The target was a copper-binding protein from an Acidobacteriota bacterium, possibly a single domain of it.

Target sequence: MGPPGYPPPVMNQPYPATGIVVLINRQEGWIEINHDEIKGLMPAMQMEFWVKDKALLDNAKAGDRVDFTIIETPKGEYLTELRRATSNSPSP

Starting nanobody, numbered sequentially along the chain: QVQLQESGGGLVQAGGSLRLSCAASGGSDFLRNMAWFRQAPGKAREFAAGISTFYGITDYEDSVKGRFTISRDNAKNTMYLQMNSLKPEDTAVYYCAASKSYFGGLSDPEEKYRYWGKGTQVTVSS

Backbone model:
Amino acid sequence: MGPPGYPPPVMNQPYPATGIVVLINRQEGWIEINHDEIKGLMPAMQMEFWVKDKALLDNAKAGDRVDFTIIETPKGEYLTELRRATSNSPSP
Amino acid sequence: QVQLQESGGGLVQAGGSLRLSCAASGGSDFLRNMAWFRQAPGKAREFAAGISTFYGITDYEDSVKGRFTISRDNAKNTMYLQMNSLKPEDTAVYYCAASKSYFGGLSDPEEKYRYWGKGTQVTVSS
Repeated sequence: MGPPGYPPPVMNQPYPATGIVVLINRQEGWIEINHDEIKGLMPAMQMEFWVKDKALLDNAKAGDRVDFTIIETPKGEYLTELRRATSNSPSP
Repeated sequence: QVQLQESGGGLVQAGGSLRLSCAASGGSDFLRNMAWFRQAPGKAREFAAGISTFYGITDYEDSVKGRFTISRDNAKNTMYLQMNSLKPEDTAVYYCAASKSYFGGLSDPEEKYRYWGKGTQVTVSS
């Protein structure tokens, strides 16, 4: 059972996500993001995500708006893609 | 800054019970996984029990299953470990650990728990 209103995560499925970078720790391999709702997984919140490839963390810095991808695995939740939003003005 | 403070440790006879508490403060609303690890004298620290904040998923090391129960009170930002039927081999320093990362394998890897308390001693005498 996931967060209220959300199903349990589907393993090995990529979940696209967006948010604003809060903090990056390249040495340890994690990034903290204040993210928007991740459809089918969780509401908007601020979380830390681990990466398996630390080089991904070179793609962004604190304060950037980013598009990213996470994947749930039996060993953990990992960020697998990360890029700065280049033309993203929010189109509200 | 997240701070974790354990309490409830002490000396108890075999067969007895203790309840450990871990109070979280300083940004604790974002903790996603929490766990108790323990370190017996002369041994490596090992996972004892873990809980996912959102999903209510729990996991236990085999030697404590059926005797220990982990729980969390979200209103108090406090995690508990109810330890029943205690044995001398449960003697250890018990550490509260937490992560802002969500991961399904609560017992491994230990390094994903970035926040740690100072530990509370549990001593079980025969």

All structures and binding outcomes here were computed, and none was measured in an experiment.

The first mutant carried E111Y in the binder's CDR3, where Glu111 had only grazed the target's Trp50. Predicted affinity increased, and the mutant became the reference. Tyr111 packed against Trp50, probably because an aromatic ring offers the indole a broader, less polar surface than a carboxylate does.

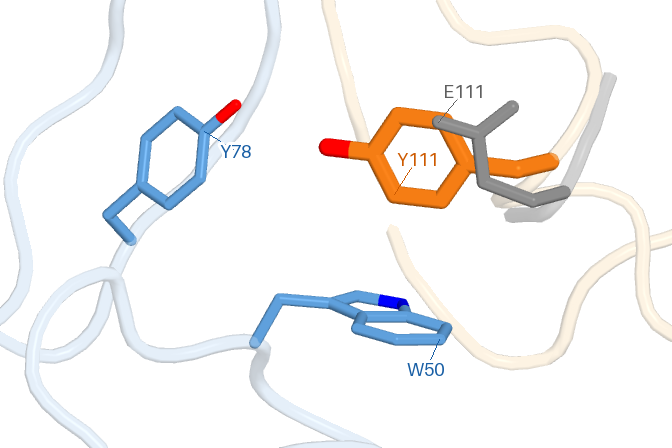
E111Y beside target Trp50 and Tyr78, with the old side chain in gray, the new one in orange and target residues in blue. In every panel, a dashed line is a polar contact in that particular model; the description keeps to bonds found in a majority of the models.

F54Y added a hydroxyl to Phe54 in CDR2, which rested on the target's Pro3. This mutant came out far behind in the prediction. It could not be placed on the target with confidence, which suggested that the nonpolar site accommodated an extra polar group poorly.

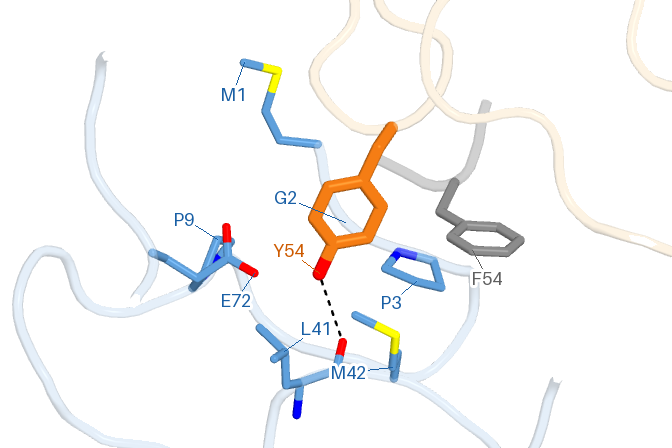
F54Y with nearby target residues, including Pro3, Pro9, Leu41 and Met42.

Y55F/D108S combined substitutions in two loops. Tyr55 in CDR2 lay against the target's Met1, Gly2 and Pro9, while Asp108 in CDR3 had no lasting contact with the target. Predicted affinity decreased sharply. No reliable binding arrangement emerged, and this mutant alone could not show which substitution was responsible.

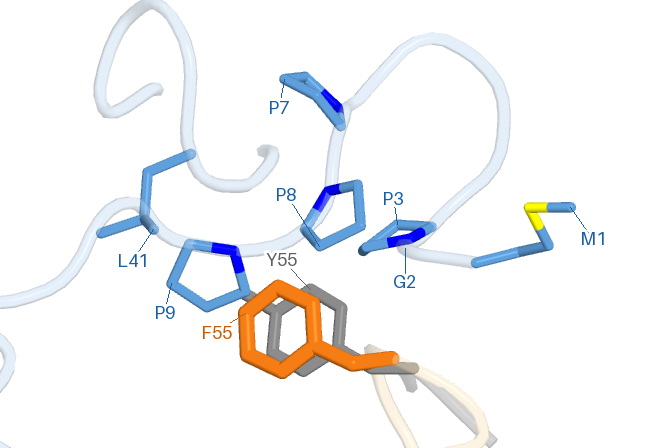
Y55F laid onto the earlier design's pose, near target Met1, Gly2, Pro3 and Pro9.

In CDR3, R114K replaced an arginine that packed on the target's Trp30 and Glu48 and formed a salt bridge with the latter. The mutant fell behind in the prediction, and its position on the target was uncertain. Lysine keeps the charge but lacks the flat guanidinium group, which may better suit a site combining tryptophan and a carboxylate.

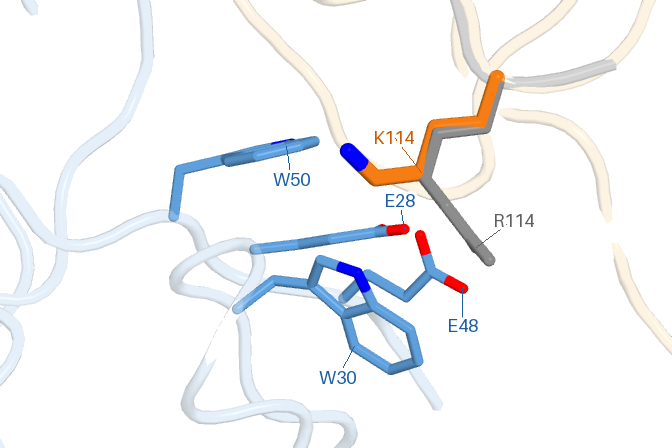
R114K laid onto the earlier design's pose, with target Glu28, Trp30, Glu48 and Trp50.

P109G removed a CDR3 proline that made no persistent contact with the target. Predicted affinity decreased. The model found no convincing pose, and lost contacts could not explain the result. Proline restricts the backbone whereas glycine frees it, so the loop may have become less able to hold its shape.

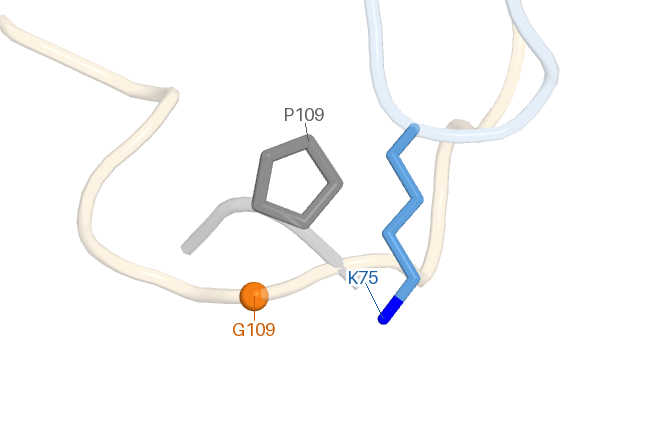
P109G laid onto the earlier design's pose, near target Lys75.

Y55H/S101I altered both Tyr55, with its contacts to the target's Met1, Gly2 and Pro9, and Ser101 in CDR3, which hydrogen-bonded to the target's Trp50 and the backbone of Glu48. The pair came out well behind in the prediction, with no dependable pose. Histidine is smaller and more polar than tyrosine, and isoleucine adds bulk while removing a hydroxyl, so either could have been at fault.

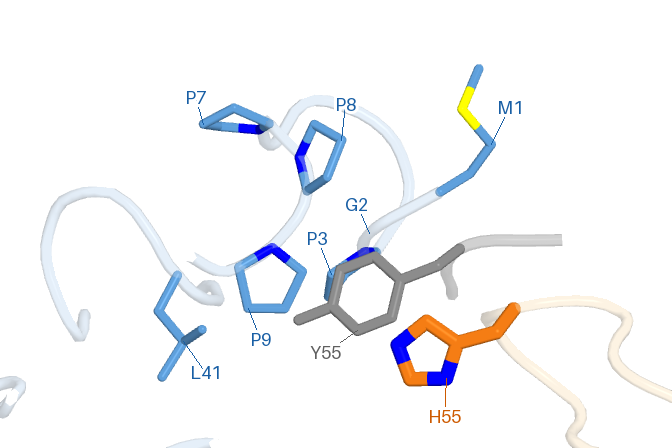
Y55H with target residues including Met1, Gly2, Pro3 and Pro9.

Y102K put a positive charge in CDR3 where Tyr102 had packed against the target's Glu72 and Glu77. A large decrease in predicted affinity followed, and the complex was not modelled with confidence. The neighboring acids evidently did not suffice to favor lysine, perhaps because this position also bordered the target's nonpolar Met42 and Met47.

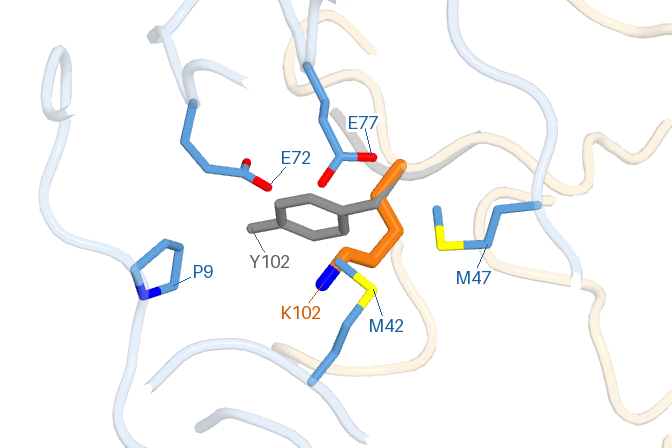
Y102K among target Pro9, Met42, Met47, Glu72 and Glu77.

Y55F was then tried alone, taking the hydroxyl from the ring that touched the target's Met1, Gly2 and Pro9. It came out behind in the prediction. Phe55 still met Gly2 but traded the other contacts for Pro3, so the hydroxyl may have helped position the ring. The loss was smaller than with Y55F/D108S, hinting that D108S had carried a cost of its own.

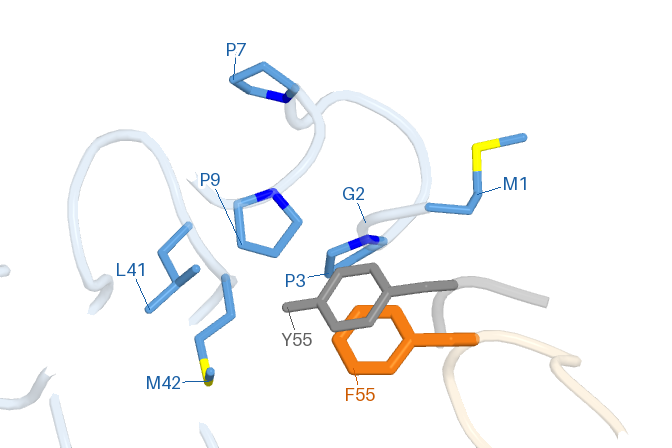
Y55F near target Met1, Gly2, Pro3 and Pro9.

F54L exchanged the CDR2 ring that sat on the target's Pro3 for a branched aliphatic side chain. Predicted affinity decreased, and no well-defined pose was found. Hydrophobicity alone seemed insufficient, possibly because a flat aromatic face fits against proline better than leucine does.

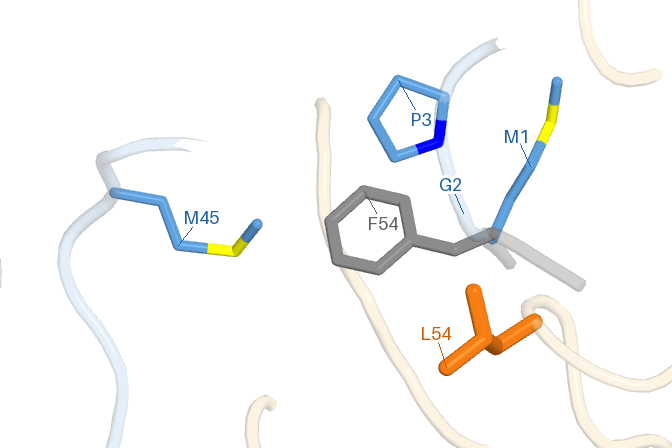
F54L beside target Met1, Gly2, Pro3 and Met45.

Y102V/G104R changed two CDR3 residues: Tyr102, which lay on the target's Glu72 and Glu77, and Gly104, which only brushed its Pro74. Predicted affinity increased greatly, and this mutant became the reference, with E111Y retained. Val102 packed on the target's Met47, while Arg104 formed a salt bridge with Glu72, packed on Pro9 and hydrogen-bonded to the backbone of Met1.

Elsewhere, the binder's Tyr111 gained a hydrogen bond to target Tyr78, and its Lys112 gained one to the backbone of Lys75. The binder's Arg32 lost contact with Met47, as did Tyr55 with Pro9. The smaller valine may have settled on the methionine while leaving Glu72 free for the arginine, but neither substitution was tested alone, so the credit belonged to the pair.

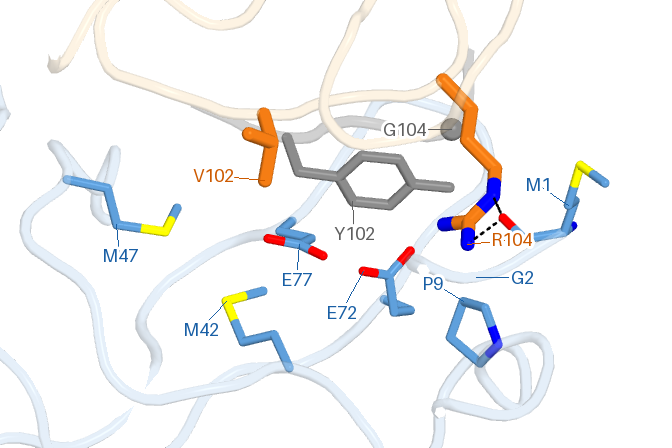
Y102V/G104R with target residues including Met1, Pro9, Met47, Glu72 and Glu77.

G105V added a side chain at a CDR3 glycine that had no stable target contact in the reference. The mutant came out ahead in the prediction and was carried forward as the new reference. Val105 made only glancing contact with the target's Pro74, too little to explain the gain. A less flexible loop was one possible cause.

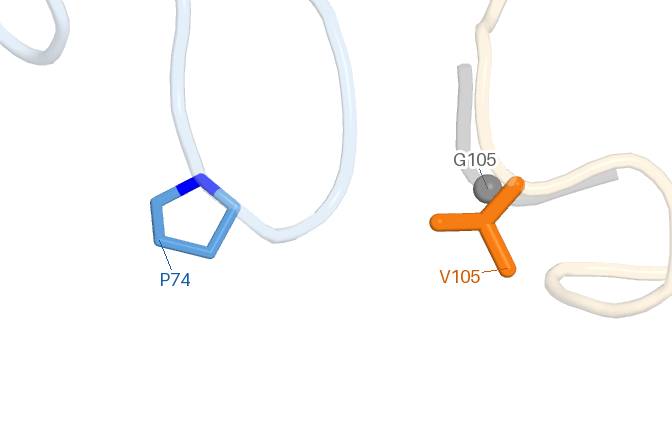
G105V next to target Pro74.

R114K was repeated in this background, where the binder's Arg114 packed on the target's Trp30, Glu48 and Trp50 and paired with the charge of Glu48. Predicted affinity decreased steeply. Lys114 kept the salt bridge and the packing on Trp30 and Glu48, but not on Trp50. This supported the inference that arginine's shape mattered as well as its charge.

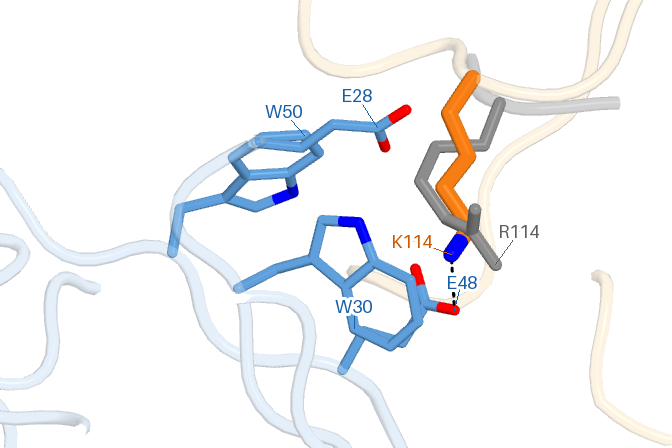
R114K among target Glu28, Trp30, Glu48 and Trp50.

F54Y/R114K paired that substitution with one at Phe54, which by then touched the target's Pro3, Met42 and Met45, while Arg114 had the contacts just described. The double mutant finished far behind in the prediction. Tyr54 lost Met42, and the binder's Ser101 lost its hydrogen bond to Trp50, although Lys114 kept all the arginine's partners. Each substitution had been unfavorable alone, so the loss could not be assigned to just one.

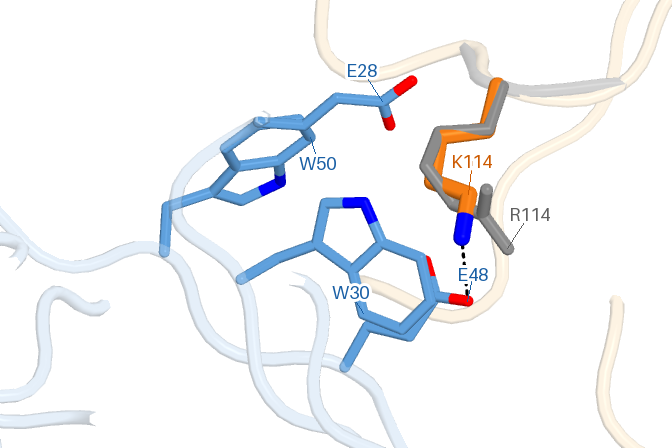
The R114K site with target Glu28, Trp30, Glu48 and Trp50.

K100Y replaced a CDR3 lysine that formed a salt bridge with the target's Glu32, packed on Glu48 and shared a backbone hydrogen bond with it. There was a large decrease in predicted affinity, and no trustworthy pose. Tyrosine cannot supply the positive charge, and its ring probably fitted poorly between the glutamates.

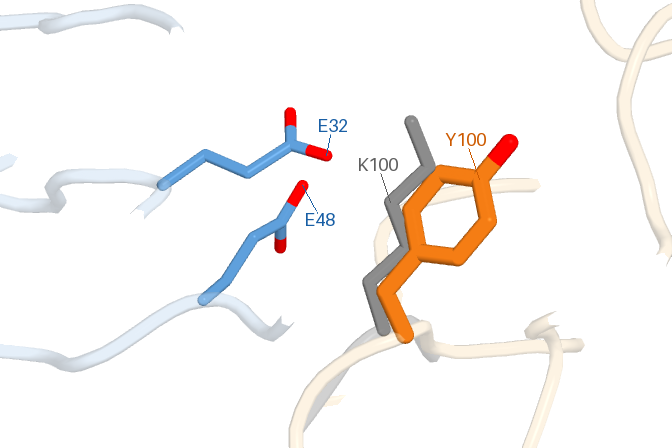
K100Y laid onto the earlier design's pose, with target Glu32 and Glu48.

L106D introduced a negative charge at a CDR3 leucine with no consistent target contact. The prediction placed this mutant far behind the reference. Asp106 did not engage the target either, but the binder's Ser101 lost its hydrogen bond to Trp50, and Tyr111 lost its contacts with Trp50 and Tyr78. The leucine may therefore have supported the loop conformation that presented those residues.

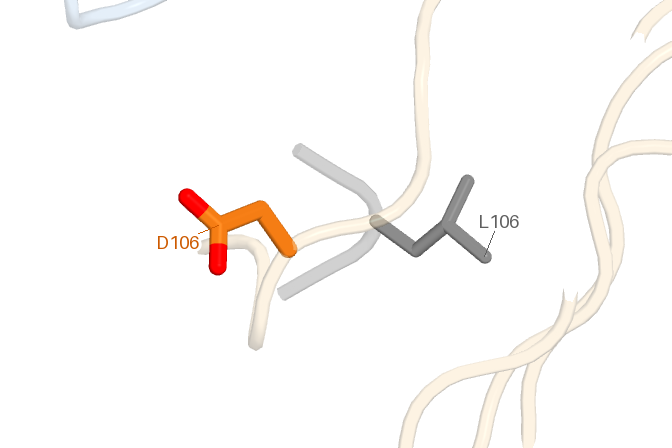
L106D with the old binder laid onto the new pose, where no target residue is close enough to be drawn.

Y55R replaced the CDR2 tyrosine, which in this reference packed on the target's Gly2. Predicted affinity decreased substantially. Arg55 formed salt bridges with the target's Glu72 and Glu77, and the binder's Lys112 gained a hydrogen bond to Tyr78, but the Gly2 contact was gone. The new pairings apparently did not make up for the tyrosine, and Arg55 may have competed with the binder's Arg104 for Glu72.

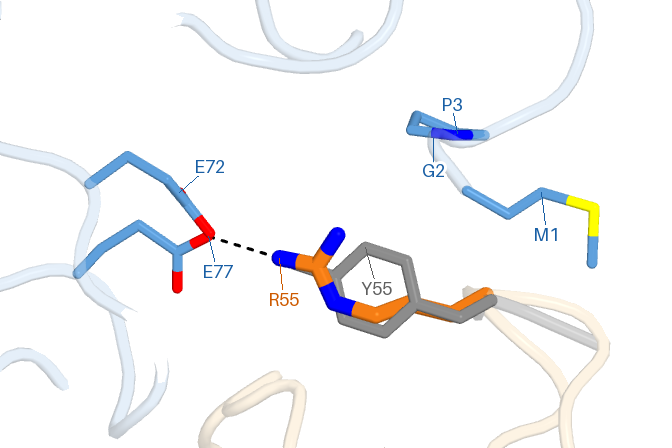
Y55R with target Met1, Gly2, Pro3, Glu72 and Glu77.

F54N placed a small amide where the binder's Phe54 packed on the target's Pro3, Met42 and Met45. It came out far behind in the prediction, without a credible pose. Asparagine probably left that nonpolar patch poorly covered. Together with the tyrosine and leucine results, this suggested a need for a ring without polar groups.

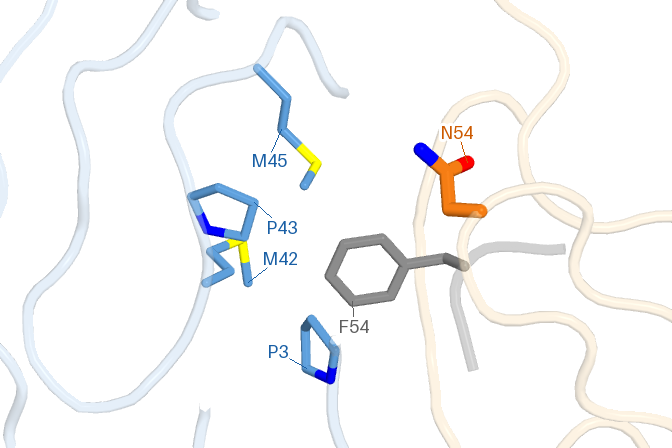
F54N near target Pro3, Met42, Pro43 and Met45.

V102F restored an aromatic ring where the binder's Val102 packed on the target's Met47. Predicted affinity decreased by a wide margin. Phe102 instead packed on Glu77 and made a backbone hydrogen bond with it. The binder's Arg32 moved from Met45 and the Gln46 backbone to Met47, and Phe54 lost Met42, while Phe30 gained Met45 and Tyr55 gained Met1. The ring was probably too large for the valine's place and shifted the surrounding interface.

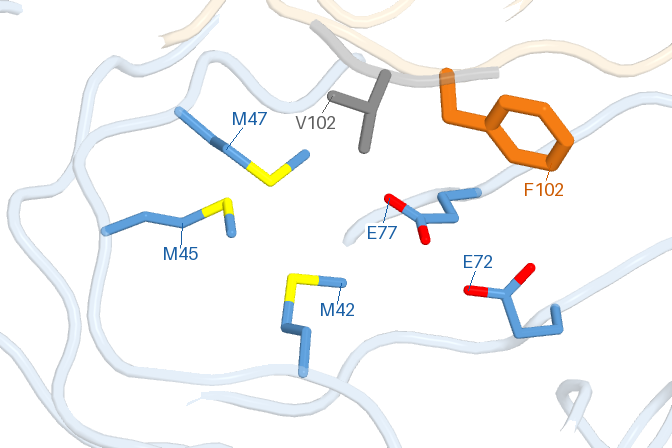
V102F among target Met42, Met45, Met47, Glu72 and Glu77.

The best design overall carried Y102V/G104R/G105V/E111Y. It came out far ahead of the starting nanobody in the prediction, and its interface was modelled with confidence.

Final sequence: QVQLQESGGGLVQAGGSLRLSCAASGGSDFLRNMAWFRQAPGKAREFAAGISTFYGITDYEDSVKGRFTISRDNAKNTMYLQMNSLKPEDTAVYYCAASKSVFRVLSDPEYKYRYWGKGTQVTVSS

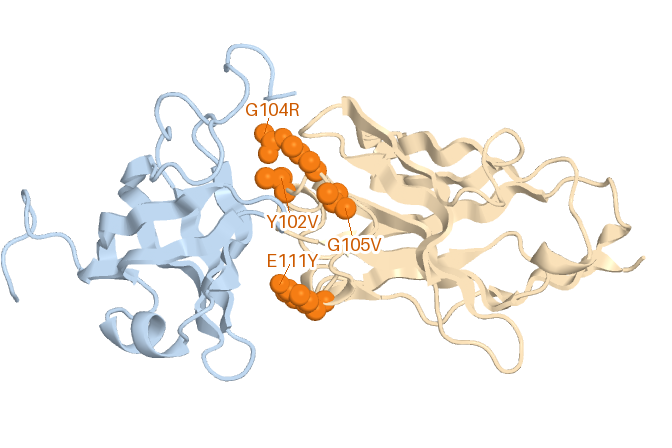
The whole final complex, with the target in pale blue, the binder in pale orange and side chains that differ from the start as orange spheres.

On this target, the predictions favored a CDR3 anchored around the strand bearing Glu48 and Trp50. The binder's Lys100 supplied a positive charge for target Glu32, and Arg114 combined a salt bridge to Glu48 with packing on Trp30 and Trp50. A tyrosine at binder position 111 suited Trp50 and Tyr78. The binder's Ser101 and Tyr115 added hydrogen bonds in this region and Lys112 added packing, though none was varied alone.

Across the rest of the site, the predictions favored a compact hydrophobic Val102 against target Met47, together with Arg104 reaching Glu72, and valine over glycine at 105. In CDR2 they preferred phenylalanine at 54, for the target's Pro3, Met42 and Met45, and tyrosine at 55, beside its N-terminus. The CDR1 residues Phe30 and Arg32 contacted the target around Met45 and Gln46 but were never substituted.

The predictions disfavored lysine at binder position 114, tyrosine at 100, lysine or phenylalanine at 102, and every replacement tried at 54 and 55, even one that added salt bridges. They also favored keeping Leu106, Pro109 and, less certainly, Asp108, which had no lasting contact with the target but may have held CDR3 in shape.